Side-chain replacements in a nanobody against an ABM domain-containing protein

The nanobody covered a surface where helices lie beside strands and loops on its target, an ABM domain-containing protein from leotiomyceta. All structures and binding changes described here were computed, and none was observed experimentally.

Target sequence: MASLHITWHFAPEHVPTFYEALRPLHEKLVQEKECLYFNVYDIMQQPGVVRLVEIWDCDMKWMAEVQSKKDYYAPFFEATKKISLQPQNIEFMKGVGEFRFMRL

Starting nanobody: QVQLQESGGGLVQAGGSLRLSCAASGSTDSIKANGWYRQAPGKEREQVAGIALFGIIDYADSVKGRFTISRDNDTVYLQMNSLKPEDTAVYYCAAGHNATITTESKFKYWGQGTQVTVSS

Folding the sequences together gives this model.
């Protein structure tokens, strides 16, 4: 599984602009059958800090060679760059399968 | 391990164009970001352009609209148009395992550099 966090730092008044930019990306990603989980969080103790969490049913090779090359990402990241206080941080994570659990 | 080799540098008149290439070999599957840096004599090395997964691209303000970074499999390109004498520098390609393009210390692998000289 390919898992990632993306963290942005905005002035708090720009967070609504981020959500408008995210909407078209979200619409595309939820249609991808490999997308298992997608959610976005405001960091409650850090106003203006936003984190996207994704879990994908693919390996990192497929993520790098297929999914990450979809053309709908570039408009989103260009839009977020215009309002970011610093470059976004993208963290790819290796799940520790022994501890994985989800109650739906 | 990853090895990087630049090519395409040379001498060009102001207003001209060059295309730099950076071929990667070795364990390239884990590369998540690439960059082009340059260093003119007596100056600190500076980022010219970066590209990462998800089509994330950034440029130095001094080259926006003139330079274009791209990646095709294991080869990264820098198309340099409307070249100016101040673009004269040694150009280095860089690669990293992080999808971070703006932090030089995250680029683990570096080429040996290719000279670009822009005459007036």
């Amino acid at each position: 599984m390919a898992s990632l966090h993306i963290t942005w730092h905005f002035a708090p008044e720009h967070v609504p602009t981020f959500y408008e930019a995210l909407r078209p990306l979200h619409e595309k990603l939820v249609q991808e059958k490999e997308c298992l989980y997608f959610n976005v969080y405001d960091i409650m103790q850090q106003p203006g800090v936003v984190r996207l969490v994704e879990i994908w049913d693919c390996d990192m090779k497929w993520m790098a060679e297929v999914q990450s090359k979809k053309d709908y990402y570039a408009p989103f990241f260009e839009a977020t760059k215009k309002i970011s206080l610093q470059p976004q941080n993208i963290e790819f994570m290796k799940g520790v399968g022994e501890f994985r659990f989800m109650r739906l | 391990q990853v090895q990087l080799q630049e090519s395409g540098g040379g001498l060009v008149q102001a207003g001209g164009s060059l295309r730099l290439s950076c071929a990667a070999s070795g364990s390239t599957d884990s590369i998540k970001a690439n960059g082009w840096y340059r260093q003119a004599p007596g100056k600190e090395r500076e980022q010219v352009a970066g590209i990462a997964l998800f089509g994330i691209i950034d440029y130095a303000d001094s080259v926006k609209g003139r330079f274009t970074i791209s990646r095709d499999n294991d080869t990264v390109y820098l198309q340099m148009n409307s070249l100016k004498p101040e673009d004269t520098a040694v150009y280095y390609c860089a690669a990293g395992h992080n999808a971070t393009i703006t932090t030089e210390s995250k680029f683990k692998y570096w080429g040996q550099g290719t000279q670009v000289t822009v005459s007036s």

Numbering runs sequentially along each chain, without an antibody scheme. Each step altered the template, meaning the best design up to that point.

Step 1. The binder bearing Ile56 to Phe was predicted to stick to the target far worse than the template. Ile56, in CDR2, had rested against target Phe77, and the variant had no reliable pose. A rigid ring may have been too bulky there.

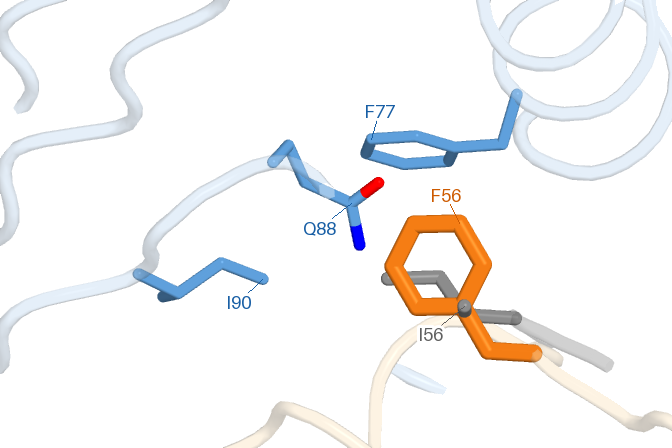
Ile56 to Phe near target Phe77, Gln88 and Ile90, with the old side chain gray, the new one orange and target residues blue. Only one of the repeated predictions is pictured each time, with dashes for its possible hydrogen bonds; the text counts only contacts that most of the models share.

Step 2. According to the model, Phe54 to Met likely weakened binding greatly. This CDR2 ring had nestled among target Leu4, Met63, Ser68, Tyr73, Phe77, Ile90 and Phe92, with a backbone hydrogen bond to Ser68. Methionine gave no dependable pose, suggesting that a flexible hydrophobic chain could not substitute for the ring.

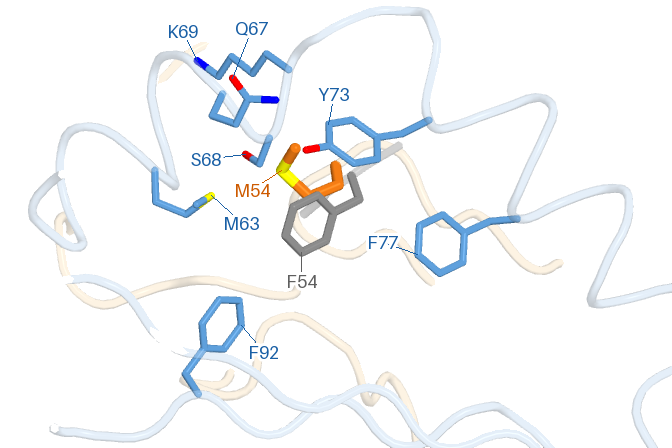
Phe54 to Met, overlaid on the template's pose, with target Met63, Tyr73, Phe77 and Phe92.

Step 3. The variant with Phe54 to His and Ala99 to Ser looked like a much worse binder in the prediction. The model could not place it with confidence. Both replacements added polarity at hydrophobic contacts, since Ala99 in CDR3 had touched target Ile90, but their effects could not be separated.

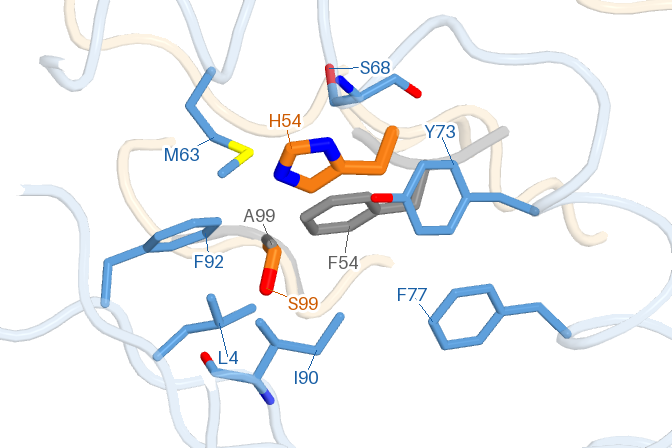
Phe54 to His and Ala99 to Ser, overlaid on the template's pose, with target Tyr73, Phe77 and Ile90.

Step 4. With Gly55 to Arg, the binder was predicted to stick better than the template. The CDR2 glycine had only grazed target Ser68 and Ala74. Arginine lay against target Lys69, Tyr73 and Ala74, hydrogen-bonded to the Lys69 backbone and formed a salt bridge with target Asp71. Its length and charge probably let it engage unused surface. This variant became the template.

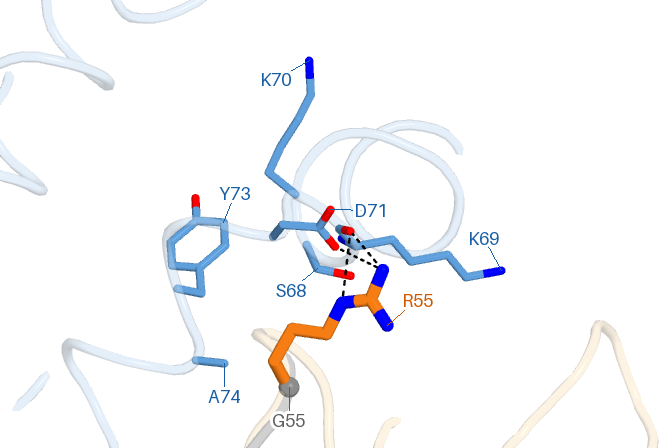
Gly55 to Arg with target Lys69, Asp71, Tyr73 and Ala74.

Step 5. By the model's account, Thr102 to Val likely made little difference to binding. The CDR3 threonine had touched target Pro87, while valine made no lasting contact, so that touch seemed dispensable. The template kept threonine.

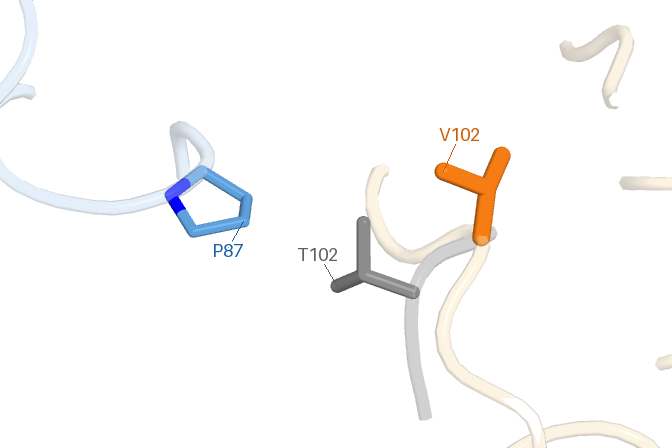
Thr102 to Val with target Pro87.

Step 6. The variant with Ile57 to Ala and Asp58 to Val was computed to be a far poorer binder. Both CDR2 residues had engaged target Lys81, Ile57 by a backbone hydrogen bond and Asp58 by a salt bridge. No trustworthy pose remained. Losing the charge was a plausible cause, though the alanine may have contributed.

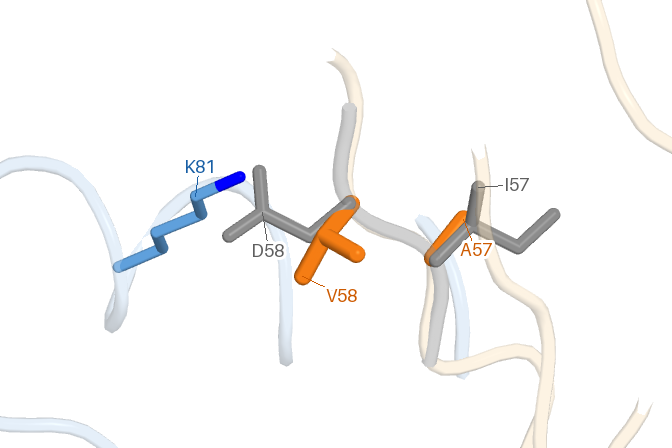
Ile57 to Ala and Asp58 to Val with target Lys81.

Step 7. The binder bearing Arg55 to Gly and Asn98 to Lys was predicted to hold the target less well than the template. Glycine gave up the salt bridge, hydrogen bond and packing gained in step 4, which probably explained the decline. Neither residue at CDR3 position 98 made steady contact.

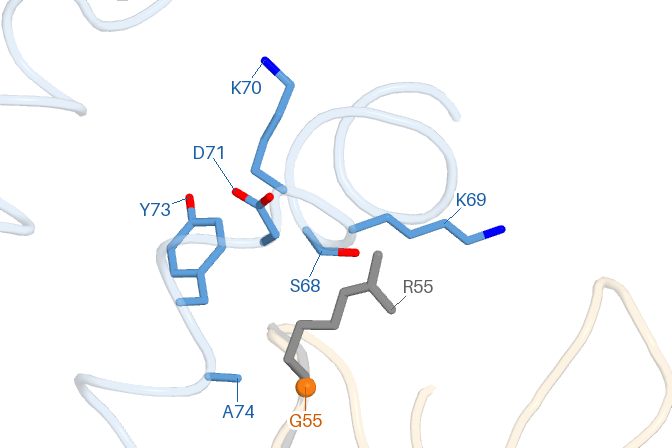
Arg55 to Gly with target Lys69, Asp71, Tyr73 and Ala74.

Step 8. From what the model said, Lys32 to Leu with Thr100 to Asp likely enhanced binding greatly. Leucine in CDR1 kept the lysine's contact with target Phe92, perhaps suiting that ring better for being uncharged. In CDR3, Asp100 reached target Pro87, where Thr100 had held no contact, while Thr102 let go.

The binder's framework also joined in: Arg71 made a backbone hydrogen bond to target Lys69 and Asn73 hydrogen-bonded to target Lys61, although Asp72 approached the like-charged target Glu65. Neither replacement could be credited alone, and both entered the template.

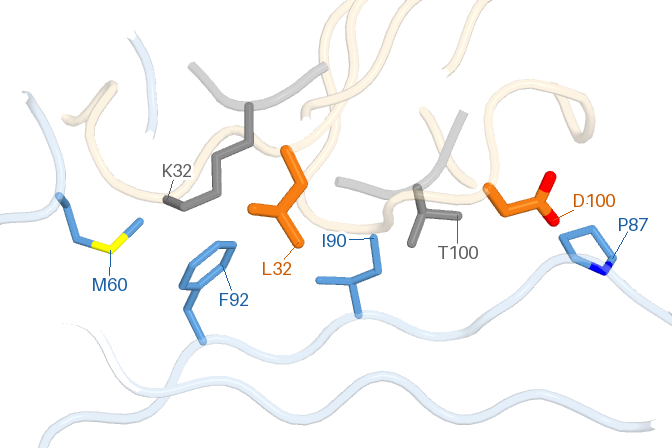
Lys32 to Leu and Thr100 to Asp with target Met60, Pro87, Ile90 and Phe92.

Step 9. The Asp100 to Glu variant looked like a worse binder in the model. Both acids lay against target Pro87, so the contacts did not explain the preference for the shorter one.

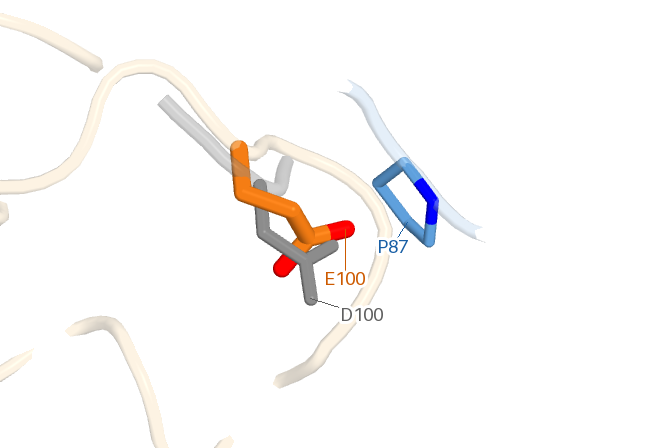
Asp100 to Glu with target Pro87.

Step 10. Carrying Arg55 to Tyr and Asp58 to Trp, the binder was expected to stick less well than the template. Tyrosine covered target Lys69, Lys70, Asp71, Tyr73 and Ala74 but lacked arginine's hydrogen bond and salt bridge. Tryptophan lost the bridge to target Lys81 and found no steady partner. Packing apparently did not make up for the polar contacts.

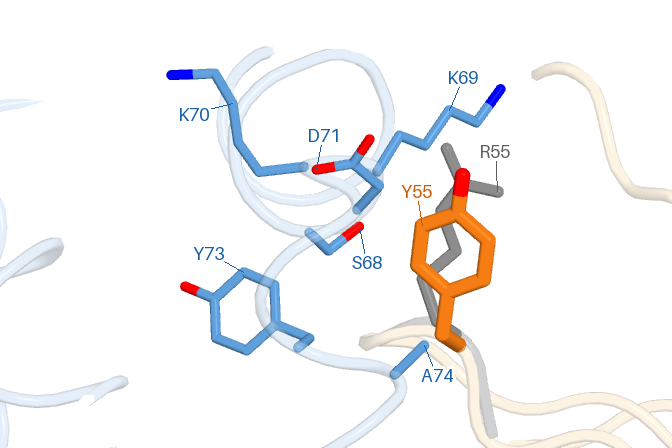
Arg55 to Tyr with target Lys69, Lys70, Asp71, Tyr73 and Ala74.

Step 11. The model indicated that Phe54 to Val with Asp100 to Glu likely diminished binding sharply. No reliable pose emerged. Glu100 alone had cost less and preserved the pose, which pointed to valine being too small for the pocket around target Tyr73 and Phe77.

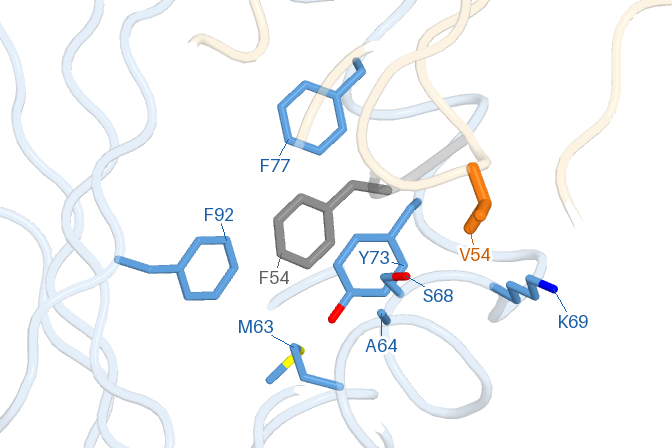
Phe54 to Val, overlaid on the template's pose, with target Met63, Tyr73, Phe77 and Phe92.

Step 12. The variant with Phe54 to Trp and Arg55 to Asn appeared, in the prediction, a much weaker binder. Tryptophan stayed in the pocket, exchanging target Met63 for Ile6, while asparagine merely brushed target Ser68 and Ala74. Binder Asn73 lost its hydrogen bonds, although binder Asp72 gained a salt bridge to target Lys69. The larger ring, the missing arginine or both may have been responsible.

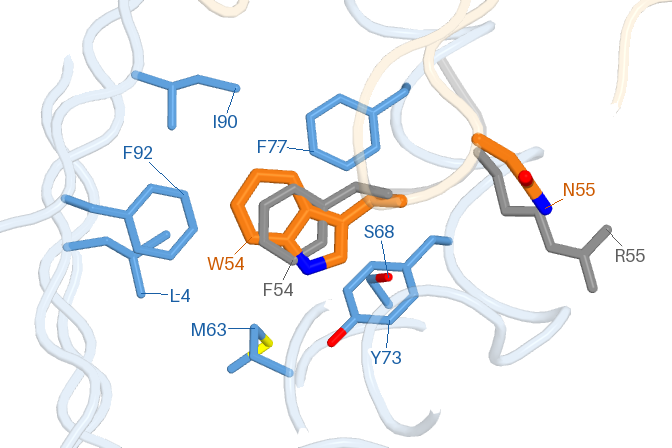
Phe54 to Trp and Arg55 to Asn with target Leu4, Met63, Tyr73, Phe77 and Phe92.

Step 13. The binder bearing Asp29 to Phe and Ile101 to Thr was predicted to stick worse than the template. Neither position, in CDR1 and CDR3 respectively, held a steady contact before or after. The framework's hydrogen bonds to target Lys69 and Lys61 disappeared, hinting at an indirect shift in how the binder sat.

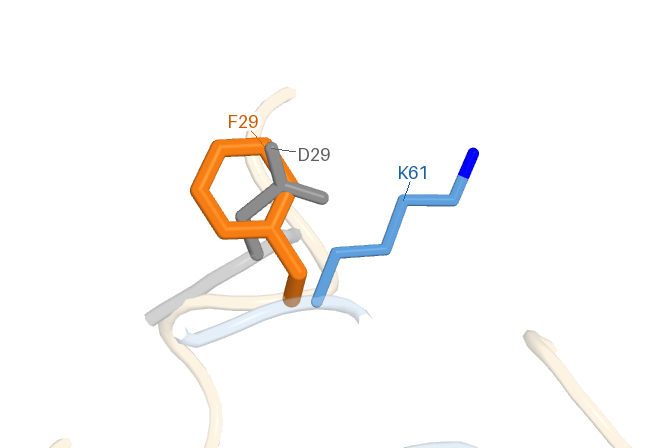
Asp29 to Phe near target Lys61, with the earlier binder overlaid on the variant's pose.

Step 14. Going by the model, Leu32 to His likely reduced binding. Histidine kept the contact with target Phe92 and added target Met60, but binder Asn73 lost its hydrogen bond to target Lys61. A polar ring may have suited this hydrophobic patch less than leucine.

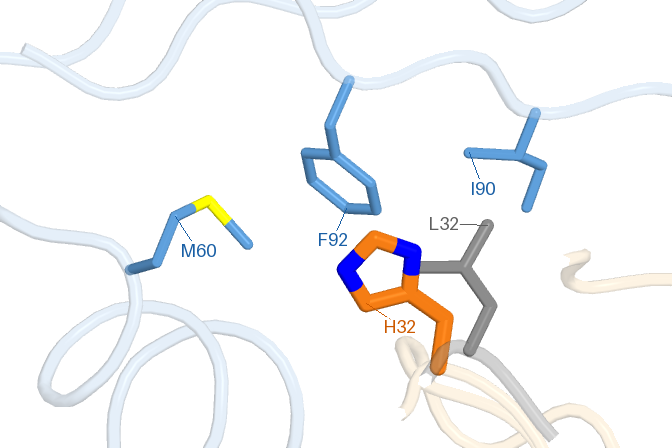
Leu32 to His with target Met60, Ile90 and Phe92.

Step 15. The variant with Phe54 to Ala and Arg55 to Asp was modelled as a far worse binder. It had no convincing pose. Alanine would leave the pocket mostly empty, and aspartate would bring a like charge toward target Asp71, so either could have hurt.

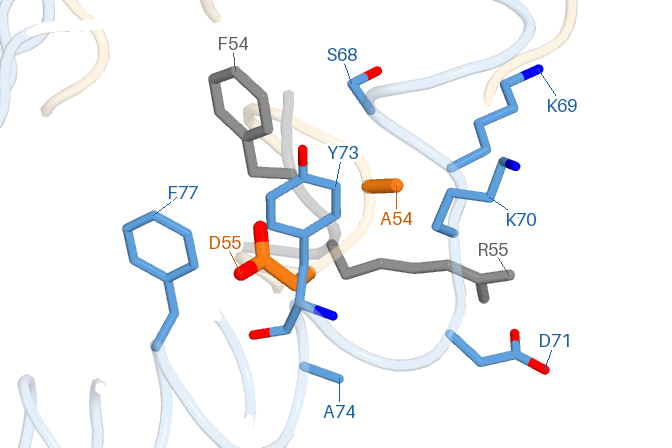
Phe54 to Ala and Arg55 to Asp, overlaid on the template's pose, with target Asp71, Tyr73 and Phe77.

Step 16. With Phe54 to Asn and Ala99 to Gly, the binder was predicted to stick far less well than the template. Its placement was uncertain. A small polar amide seemed a poor match for the pocket, and glycine removed the methyl group beside target Ile90, but neither was tested alone.

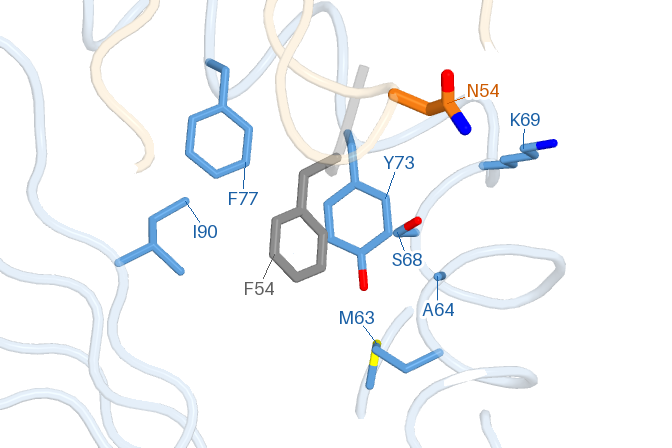
Phe54 to Asn, overlaid on the template's pose, with target Met63, Tyr73, Phe77 and Ile90.

Step 17. The model suggested that Phe54 to Pro likely cut binding severely. It found no dependable pose. Proline lacks phenylalanine's reach and restricts the backbone, which may also have disturbed the bond to target Ser68.

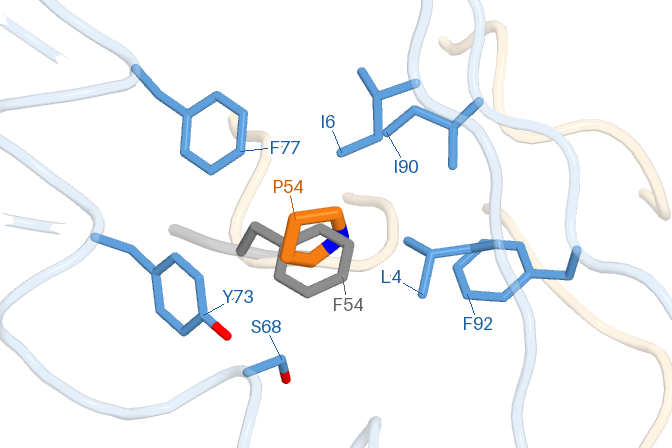
Phe54 to Pro with target Leu4, Ser68, Tyr73, Phe77 and Phe92.

Step 18. The Leu53 to Ile variant looked neither better nor worse than the template in predicted binding. In CDR2, isoleucine kept leucine's contacts with target Ser68 and Phe92 but lost Ala64, and binder Phe54 lost its backbone bond to Ser68. These losses evidently cost little. Leucine stayed in the template.

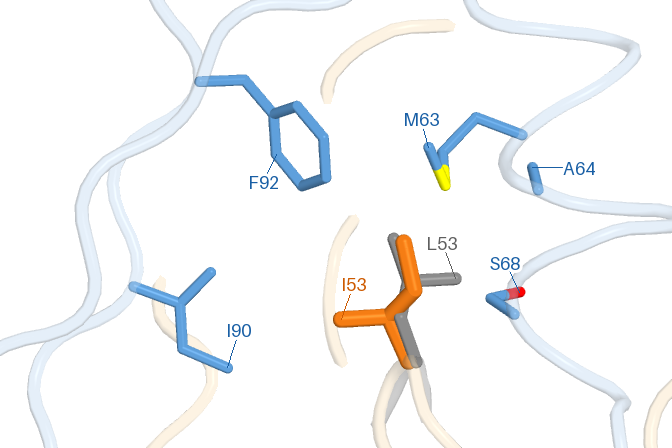
Leu53 to Ile with target Ala64, Ser68 and Phe92.

Step 19. The binder bearing Ile56 to Phe and Asp58 to Glu was predicted to stick much worse than the template. Glutamate preserved the salt bridge to target Lys81, Phe56 added target Gln88 and Ile90 to its Phe77 contact, and binder Arg55 reached target Lys70. The added contacts did not explain the drop, but step 1 made Phe56 the likelier cause.

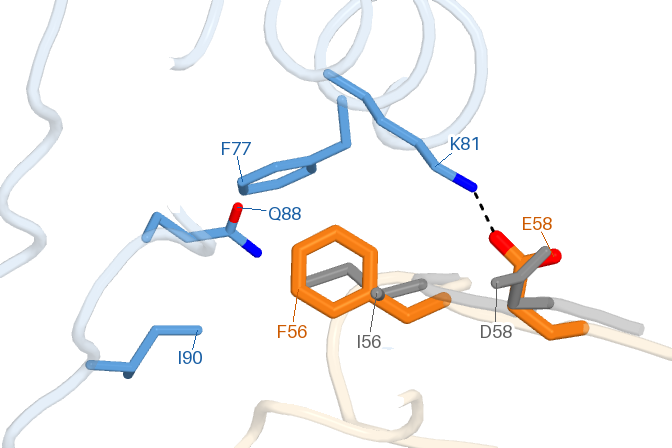
Ile56 to Phe and Asp58 to Glu with target Phe77, Lys81, Gln88 and Ile90.

The best design was that of step 8, carrying Lys32 to Leu, Gly55 to Arg and Thr100 to Asp. It was predicted to bind far better than the starting nanobody, with moderate confidence in the modelled interface.

Final nanobody: QVQLQESGGGLVQAGGSLRLSCAASGSTDSILANGWYRQAPGKEREQVAGIALFRIIDYADSVKGRFTISRDNDTVYLQMNSLKPEDTAVYYCAAGHNADITTESKFKYWGQGTQVTVSS

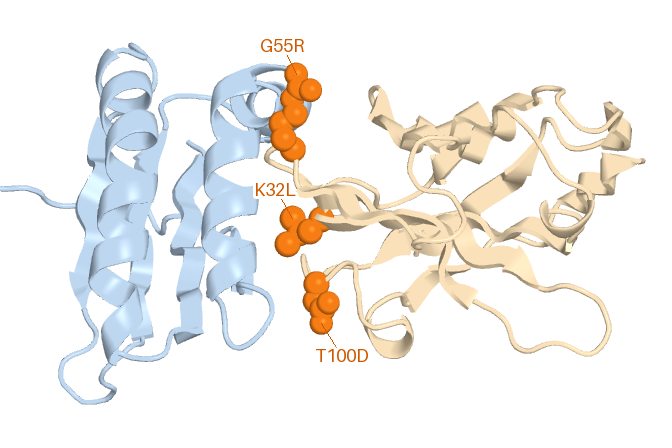
The final complex, with the target pale blue, the binder pale orange and side chains that differ from the start as orange spheres.

The predictions favored an interface centered on CDR2. Binder Phe54 filled the target's hydrophobic pocket, and every variant that replaced it fared far worse. Beside it, they favored the long, positive Arg55 toward target Asp71, the aliphatic Ile56 against target Phe77 and the acidic Asp58 toward target Lys81, though position 58 was never changed alone. Around this core they preferred leucine to histidine at binder position 32 and aspartate to glutamate at 100, and tolerated conservative replacements at 53 and 102. They argued against replacing Phe54, putting phenylalanine at 56, giving up either salt bridge, or assuming that more contacts will improve predicted binding.